# Designing a minibinder against CheW

The target was chemotaxis protein CheW from Oceanospirillaceae.

Target sequence: MEMLEQTPALTNQYLTFMVHGKRYAISILEVKEIIEVSSMTRVPMAADAIRGVINLRGNVAPVIDLNQRLKNTATKIGRRSVILVVERHDQQDREIFGMLVDSVSEIVEIDLHDIQDAPDFGVGIRQEFIERMARINGSFVVMLHLGRILDAEELSQREAS

Starting binder, 63 residues: QFRITFDKDPENLKENIKKNEDELQELKEKYGDDEDAKFFLKIALQLKEILEKYYKKYLEEQQ

A model of the two together, with the target as the first chain:
């Protein structure tokens, strides 16, 4: 039993998932839904990282292809692919979007002393995508900065492929 | 095709827990021996347990 602190269950729990062979994490507080990938409406002329759109209870939300966003190569959708529906918690406006990932792994508890600031140099992705680093079972995992993943100003500039 | 909801709004917790229980049962029936789907099942079970704990905490705060 690793419940040494009496904190609320959600504040120290993280969803881990795989993108291009690497493990990433986000706080479970940012997760709204996990849905199976079936078909998506592609958006012509959208930035390469925008894989398509989904309908979330009457609202249209973009789906960010994380392989494309982080590693500049499109996701090859497979049987384990999912869309993580996420919401940023530190915004006055609710921003909800989907993230297409290669697979989900698990939900883990991460103690604060296993979390550290992002390093000064890259870990294989653009530095601005890294919010923090976490040590999970002796390995380091990148905690993604969701505000930088969906950056409307950057993505609205219509990237030529 | 599954959808696991993790909406933590107190007004929706009881309904969302029920929806996730139904989805979990469907996942077990459809994907019980599918190695590719076992990750989905694991996550669905973990989310269900977390929502149940959150609901218990909400009820305790309401007396």
């Amino acid at each position: 039993m690793e419940m040494l602190e009496q904190t609320p269950a959600l504040t120290n729990q993280y969803l881990t998932f795989m993108v291009h062979g690497k493990r990433y994490a986000i706080s479970i507080l940012e997760v709204k839904e996990i849905i199976e990938v079936s078909s998506m409406t592609r958006v012509p002329m959208a930035a390469d990282a925008i894989r398509g759109v989904i309908n979330l209870r009457g609202n249209v939300a973009p789906v960010i292809d994380l392989n494309q966003r982080l590693k500049n190569t499109a996701t090859k959708i497979g049987r384990r692919s999912v869309i993580l529906v996420v919401e940023r918690h530190d915004q006055q406006d609710r921003e909800i979007f989907g993230m297409l990932v290669d697979s989900v792994s698990e939900i883990v508890e991460i103690d604060l002393h296993d979390i550290q600031d992002a390093p000064d140099f890259g870990v294989g992705i653009r530095q601005e995508f890294i919010e923090r680093m976490a040590r999970i079972n002796g390995s380091f995992v990148v905690m993604l900065h969701l505000g930088r993943i969906l950056d409307a100003e950057e993505l609205s500039q219509r990237e030529a492929s | 095709q599954f959808r696991i909801t993790f909406d933590k709004d107190p007004e929706n917790l009881k309904e969302n827990i029920k929806k996730n229980e139904d989805e979990l049962q469907e996942l077990k029936e459809k994907y019980g021996d599918d190695e590719d789907a076992k990750f989905f099942l694991k996550i669905a079970l973990q989310l269900k347990e977390i929502l149940e704990k959150y609901y218990k905490k909400y009820l305790e705060e309401q007396q």

All structures and effects described here came from computation, and none was measured in an experiment.

Round 1. The first mutation was Q to H at position 46, in the binder's second helix, where glutamine lay against target I107 and hydrogen-bonded to its backbone. Predicted affinity hardly changed, and the starting design remained the reference, the best design so far. Histidine kept the packing without the hydrogen bond, and binder K42 lost its salt bridge to target E106, so neither link appeared essential.

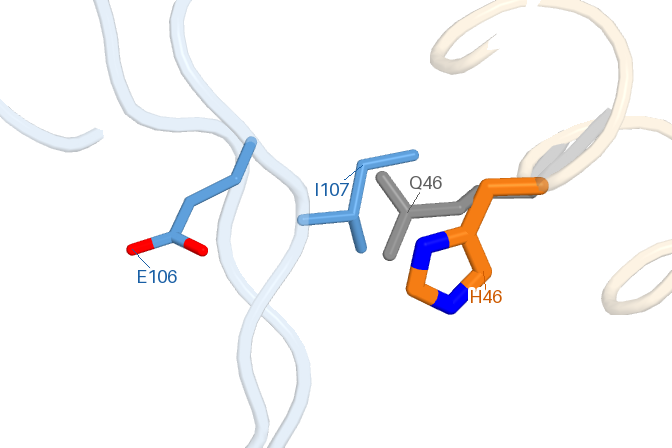
Q to H at position 46 beside target E106 and I107, with the old side chain gray, the new one orange and target residues blue. Only one of the repeated predictions is pictured each time, with dashes for its possible hydrogen bonds; the text follows the consensus of the predictions, so the two can differ.

Round 2. One helical turn away, I became V at position 43. Isoleucine had rested on target L15, V104, S105 and E106. Predicted affinity rose sharply, and this design became the reference. Valine traded S105 for I107, while binder F2 and F6 gained contacts along target residues 32 to 35. Being one carbon smaller, it probably let the binder settle more comfortably on this hydrophobic patch.

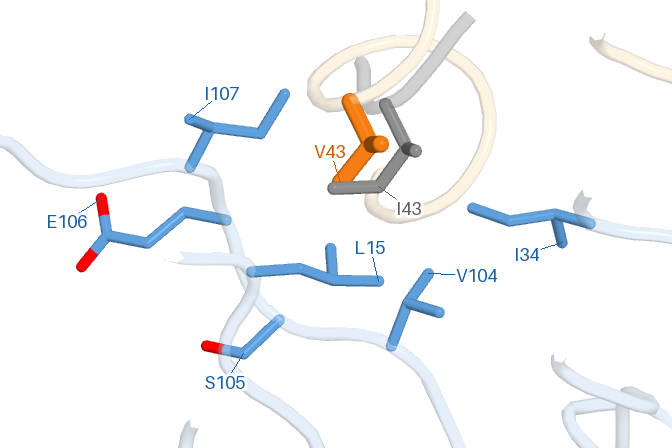
I to V at position 43, with target L15, I34 and V104 to I107.

Round 3. Three mutations in the second helix came together: Q to M at position 46, K to L at 53 and Y to N at 54. Q46 had touched target E106 and I107, K53 had no regular partner, and Y54 had covered target L10. The predicted effect was strongly negative, and the design was dropped. No reliable binding arrangement emerged, and the blame could not be assigned to one mutation.

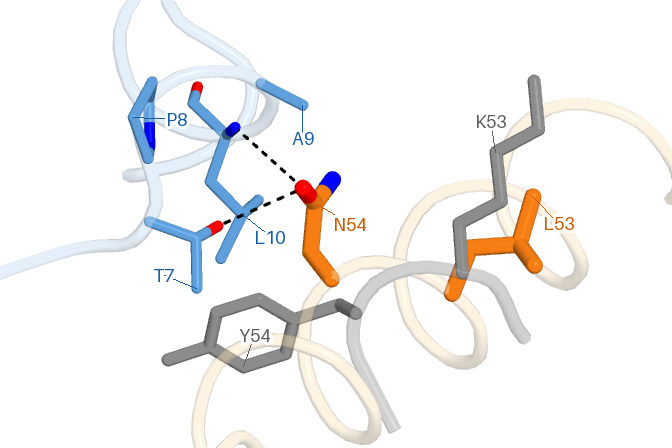
K to L at position 53 and Y to N at 54, near target T7 to L10.

Round 4. Next came V to N at position 43, where valine contacted target L15, V104, E106 and I107. This was a far poorer predicted binder, with no dependable placement on the target, so valine stayed. Asparagine is similar in size but polar, and burying its amide among hydrophobic side chains was probably costly.

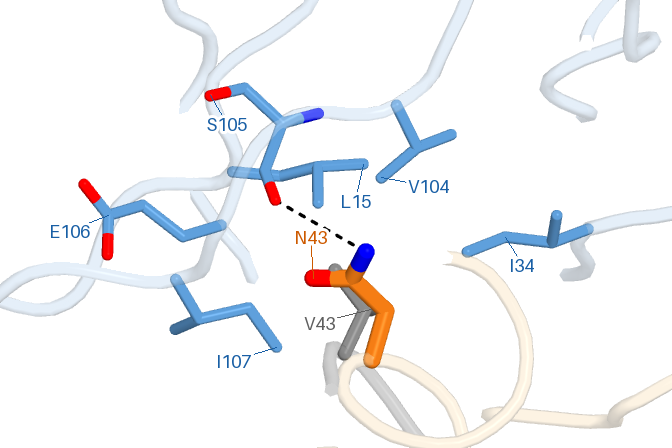
V to N at position 43, with target L15, I34 and V104 to I107.

Round 5. F was changed to I at position 39, a second-helix site touching target R80 and V104. Predicted affinity fell, and the reference was kept. Isoleucine reached the same two residues, so its own contacts did not explain the loss. Elsewhere, binder F2 and F6 lost some packing while F40 and L47 gained some, suggesting a shift in how the binder sat.

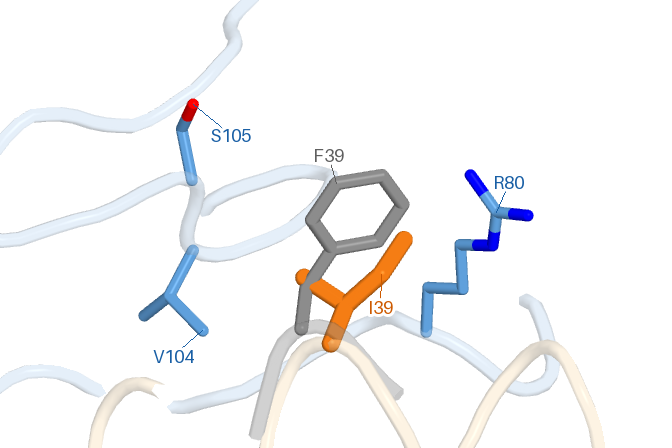
F to I at position 39, near target R80, V104 and S105.

Round 6. The neighboring mutation was F to L at position 40, whose ring had lain against target R80, V82 and V104. It was predicted to stabilize the complex and was carried forward. Leucine touched only V104, but binder L47 reached target I34, and binder I50 reached target Q13 and I28. Although binder F6 lost some contacts, the smaller side chain may have seated the helix better.

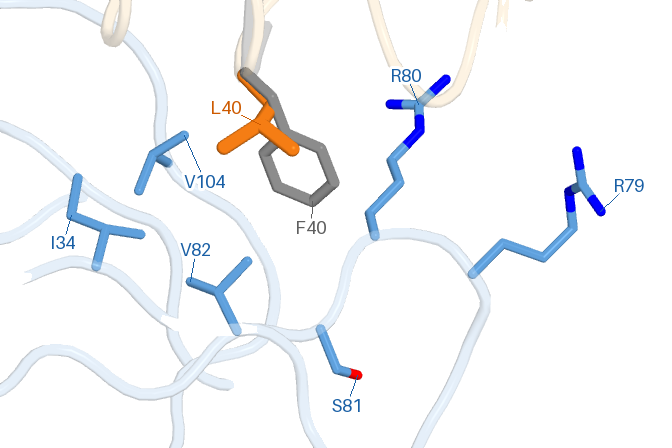
F to L at position 40, with target I34, R79 to V82 and V104.

Round 7. This round combined F to Y at position 2, A to Y at 37 and Y to E at 54. F2, in the opening loop, had packed against target I34, I35, E36 and V82 and hydrogen-bonded to E36. A37 had no lasting contact, and Y54 had touched target L10 and bonded to its backbone. The result was a better predicted binder and the new reference. Y2 retained I35 and the E36 bonds, Y37 grazed target R79, and E54 still touched L10. These contacts did not account for the gain, and no single mutation could be credited.

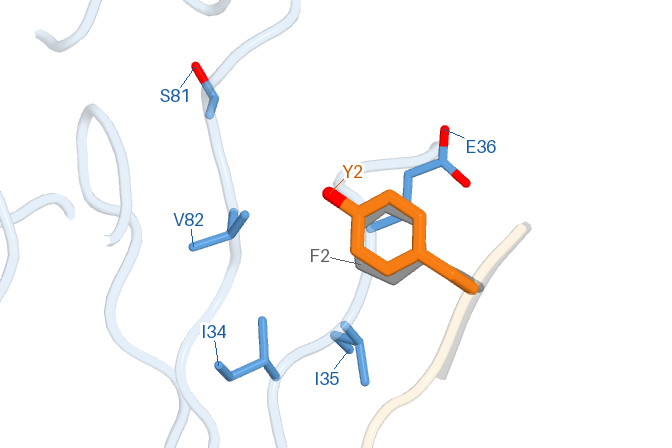
F to Y at position 2, with target I34 to E36, S81 and V82.

Round 8. F was replaced by G at position 39, where the ring now touched only target S105. The predicted effect was neutral, and the reference stood. Glycine only brushed target V104 and S105, suggesting that the ring contributed little in this design.

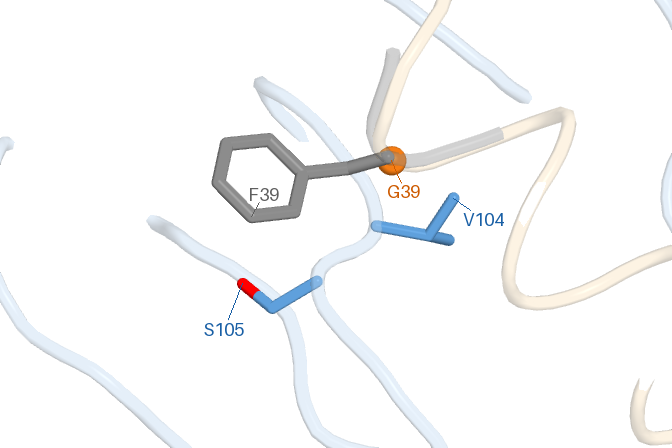
F to G at position 39, beside target V104 and S105.

Round 9. F to G at position 39 was joined by Q to N at 46 and E to K at 60. F39 had touched target S105, Q46 had bonded to target I107, and E60 had no steady partner. Predicted affinity stayed level, so none was adopted. N46 packed against I107 without the hydrogen bond, which again looked dispensable, and K60 found no partner.

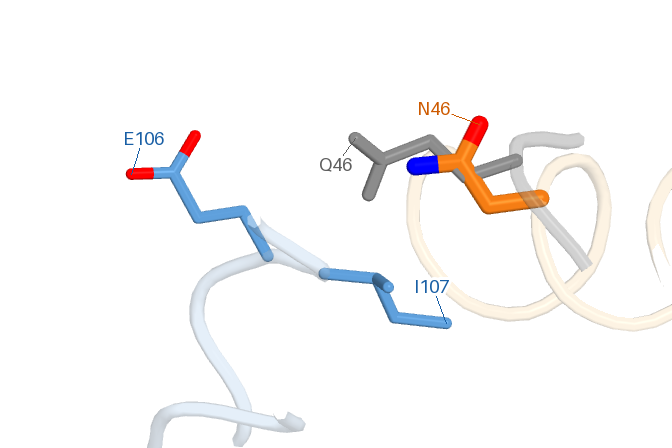
Q to N at position 46, beside target E106 and I107.

Round 10. The mutations were Y to N at position 2, I to R at 4 and Y to E at 37. Y2 had engaged target I35 and E36, I4 in the binder's strand had paired with the backbone of target I34, and Y37 had skimmed target R79. Together they were predicted to destabilize the complex severely and were discarded. No trustworthy bound structure was obtained. Polar replacements may have disrupted the strand pairing, though their separate effects were unknown.

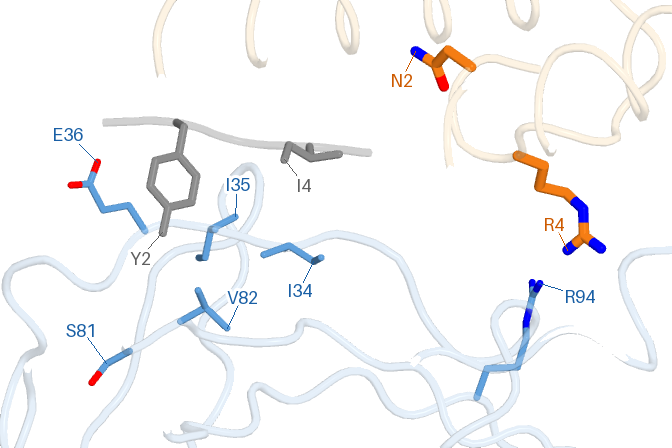
Y to N at position 2 and I to R at 4, overlaid on the reference pose, with target I34 to E36, S81, V82 and R94.

Round 11. In the first helix, K became E at position 28, which had no persistent target contact. Predicted affinity was essentially unchanged, as was the choice of reference. Glutamate made no contact either, which probably explained why the charge reversal was tolerated.

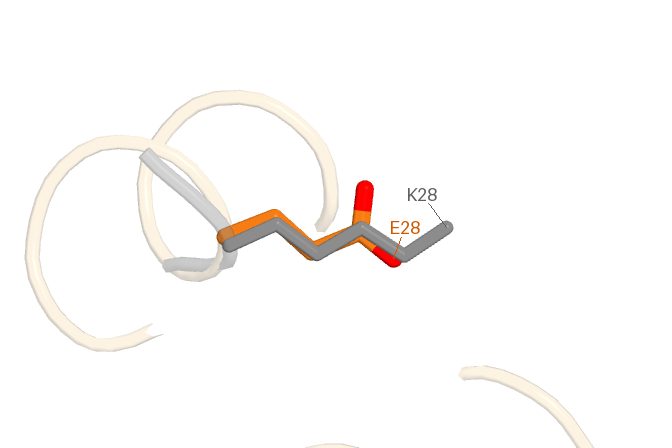
K to E at position 28, with no target residue close enough to show.

Round 12. F to L at position 6 accompanied D to F at 36 and V to F at 43. F6, in the loop after the strand, had touched target I28 and V31 to I34. D36 had formed salt bridges with target R79 and R80, and V43 had occupied the patch at target L15. Predicted affinity fell steeply, and all three were rejected. L6 lost its packing on K32, F36 could form no salt bridges, and F43 lost target V104 and E106 while reaching I34. Lost charge pairing and crowding at position 43 were both plausible causes.

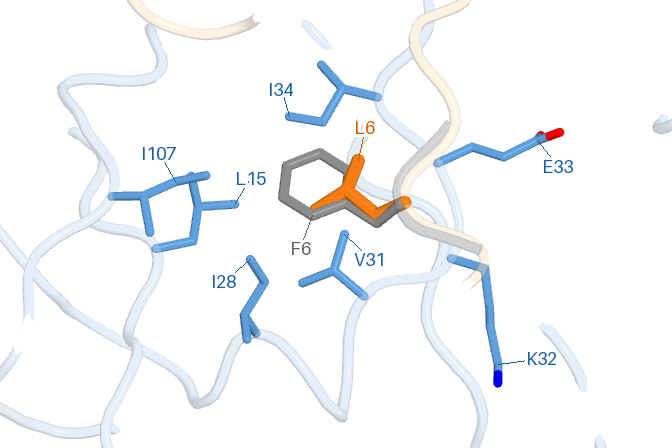
F to L at position 6, with target L15, I28, V31 to I34 and I107.

Round 13. Late in the second helix, K was changed to E at position 57, where lysine touched target Q6. The predicted effect was negligible, and lysine was retained. Glutamate lost the contact, so this peripheral interaction seemed to matter little.

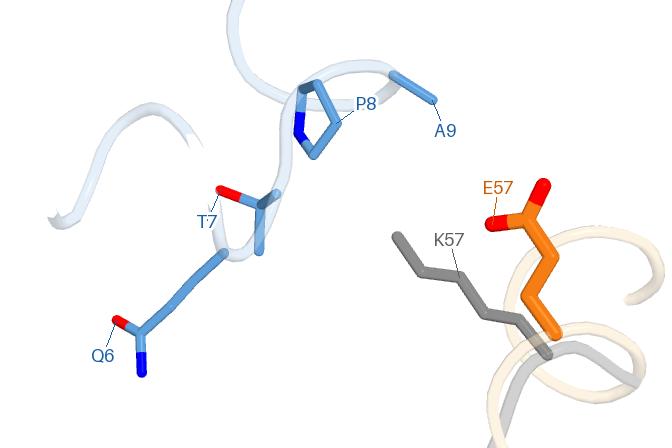
K to E at position 57, near target Q6 to A9.

Round 14. Q became G at position 1, where the terminal residue lightly touched target E36 and S38. This was neither a better nor a poorer predicted binder, and it was set aside. Glycine still grazed E36, and the glutamine side chain had apparently added little.

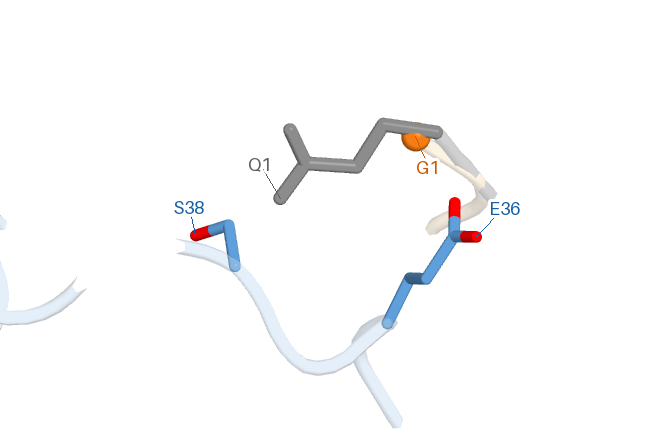
Q to G at position 1, near target E36 and S38.

Round 15. I was mutated to S at position 4, whose backbone hydrogen-bonded to that of target I34. The predicted effect was large and negative, so isoleucine stayed. Serine preserved the bond, though binder Y2 lost its packing on target I35. The contacts explained little, but isoleucine favors strand structure and may have held this segment in shape.

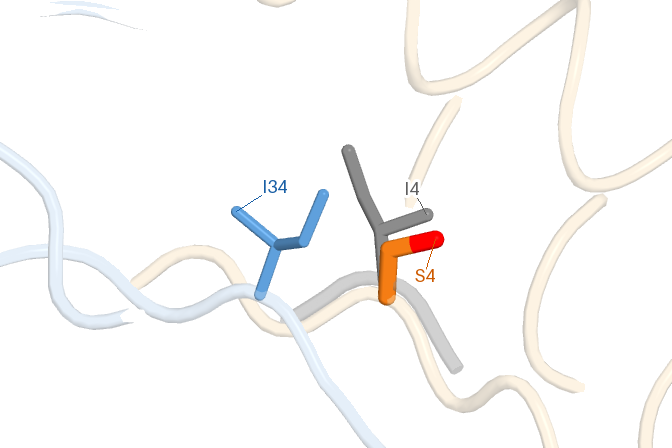
I to S at position 4, opposite target I34.

Round 16. This design carried D to K at position 34, L to I at 40 and E to S at 54. D34, in the loop between the helices, had formed a salt bridge with target R79, while L40 and E54 had touched target V104 and L10 respectively. It was a poorer predicted binder and was not kept. K34 lost the bridge, I40 added target I34, and S54 still met L10. Placing a positive charge near arginine was a likely cost, though it was not tested alone.

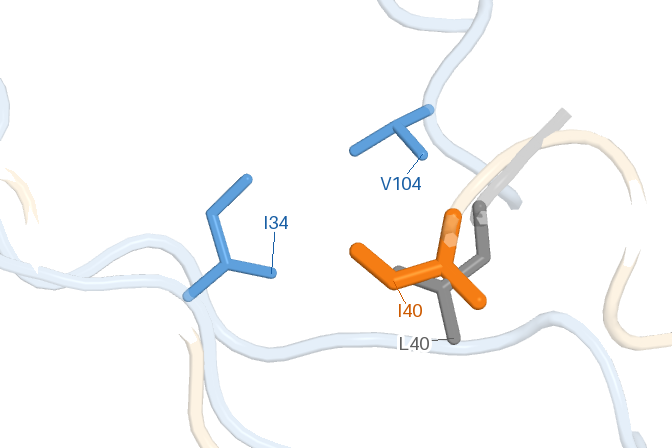
L to I at position 40, with target I34 and V104.

Round 17. Y to R at position 31, in the first helix, was combined with F to G at 39 and Q to N at 46. Y31 had no stable contact, F39 had met target S105, and Q46 had bonded to target I107. Predicted affinity held steady, leaving the reference in place. R31 formed a salt bridge with target E36, G39 made only glancing contacts, and N46 kept the hydrogen bond. The added bridge brought no evident net benefit, perhaps because water competes for exposed charges.

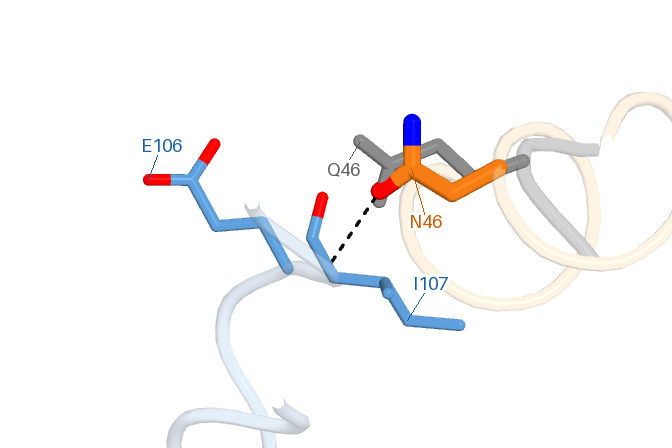
Q to N at position 46, with target E106 and I107.

Round 18. The mutations were Y to N at position 2, F to Q at 6 and E to D at 54. Y2 had lain along target I35 and E36, F6 along target I28 and V31 to I34, and E54 against target L10. They were predicted to destabilize the complex greatly and were abandoned. N2 lost I35, Q6 lost E33 and I34, and D54 no longer reached L10. Backbone pairing survived at positions 2 and 6, suggesting that side-chain packing was also needed.

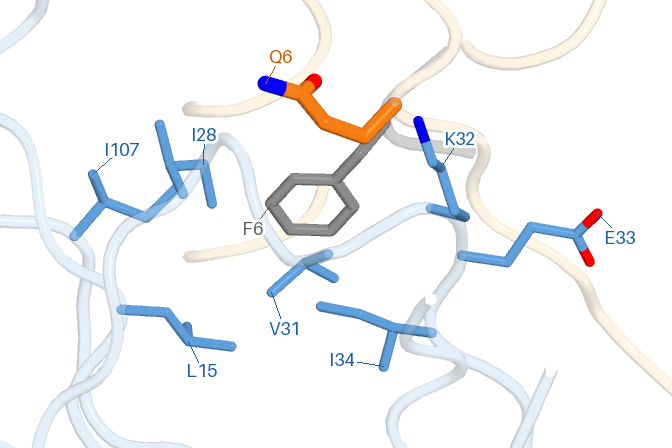
F to Q at position 6, with target L15, I28, V31 to I34 and I107.

Round 19. D was lengthened to E at position 36, at the start of the second helix, where aspartate formed salt bridges with target R79 and R80. Predicted affinity barely moved, and aspartate was kept. Glutamate touched both arginines but bridged only R80, so preserving the negative charge may have been enough.

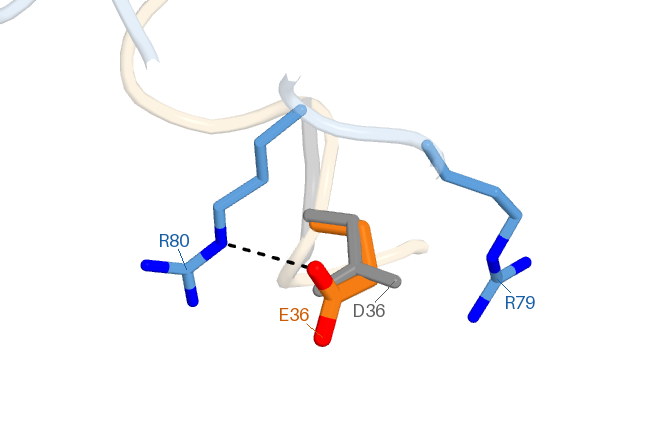
D to E at position 36, beside target R79 and R80.

The best design came from round 7 and was a far better predicted binder than the start. It carried F to Y at position 2, A to Y at 37, F to L at 40, I to V at 43 and Y to E at 54.

Final sequence: QYRITFDKDPENLKENIKKNEDELQELKEKYGDDEDYKFLLKVALQLKEILEKEYKKYLEEQQ

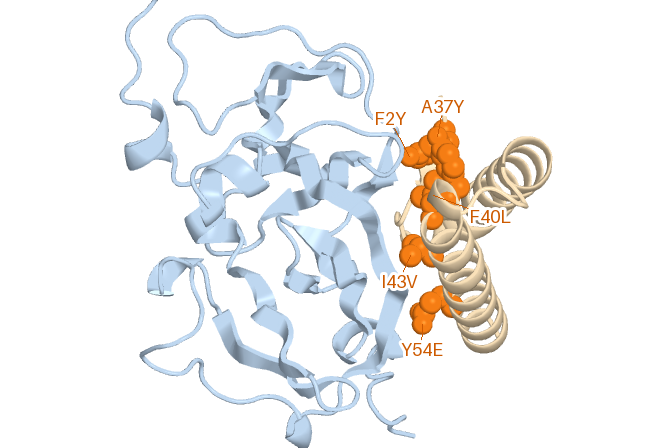
The final complex, with the target pale blue, the binder pale orange and side chains that differ from the start as orange spheres.

The predictions favored a binder that engaged three parts of CheW. First, its opening segment paired backbone to backbone with target K32, I34 and E36. Isoleucine was preferred over serine at position 4, and aromatic rings at 2 and 6 were probably useful, although they were removed only in combined mutations. Second, its helix presented modest hydrophobic side chains to target L15, V104 and I107, with valine at 43 and leucine at 40 outperforming the larger originals. Third, acidic residues at 34 and 36 faced target R79 and R80, with D or E serving equally at 36.

Binder positions 1, 28, 46 and 57 tolerated the single mutations tried, and position 39 accepted glycine, although isoleucine there lowered predicted affinity in an earlier design. The predictions argued most clearly against polar side chains at 4 and 43. More tentatively, they disfavored a bulky ring at 43, polar replacements at 2 and 6, and loss of the negative charges facing the target's arginines.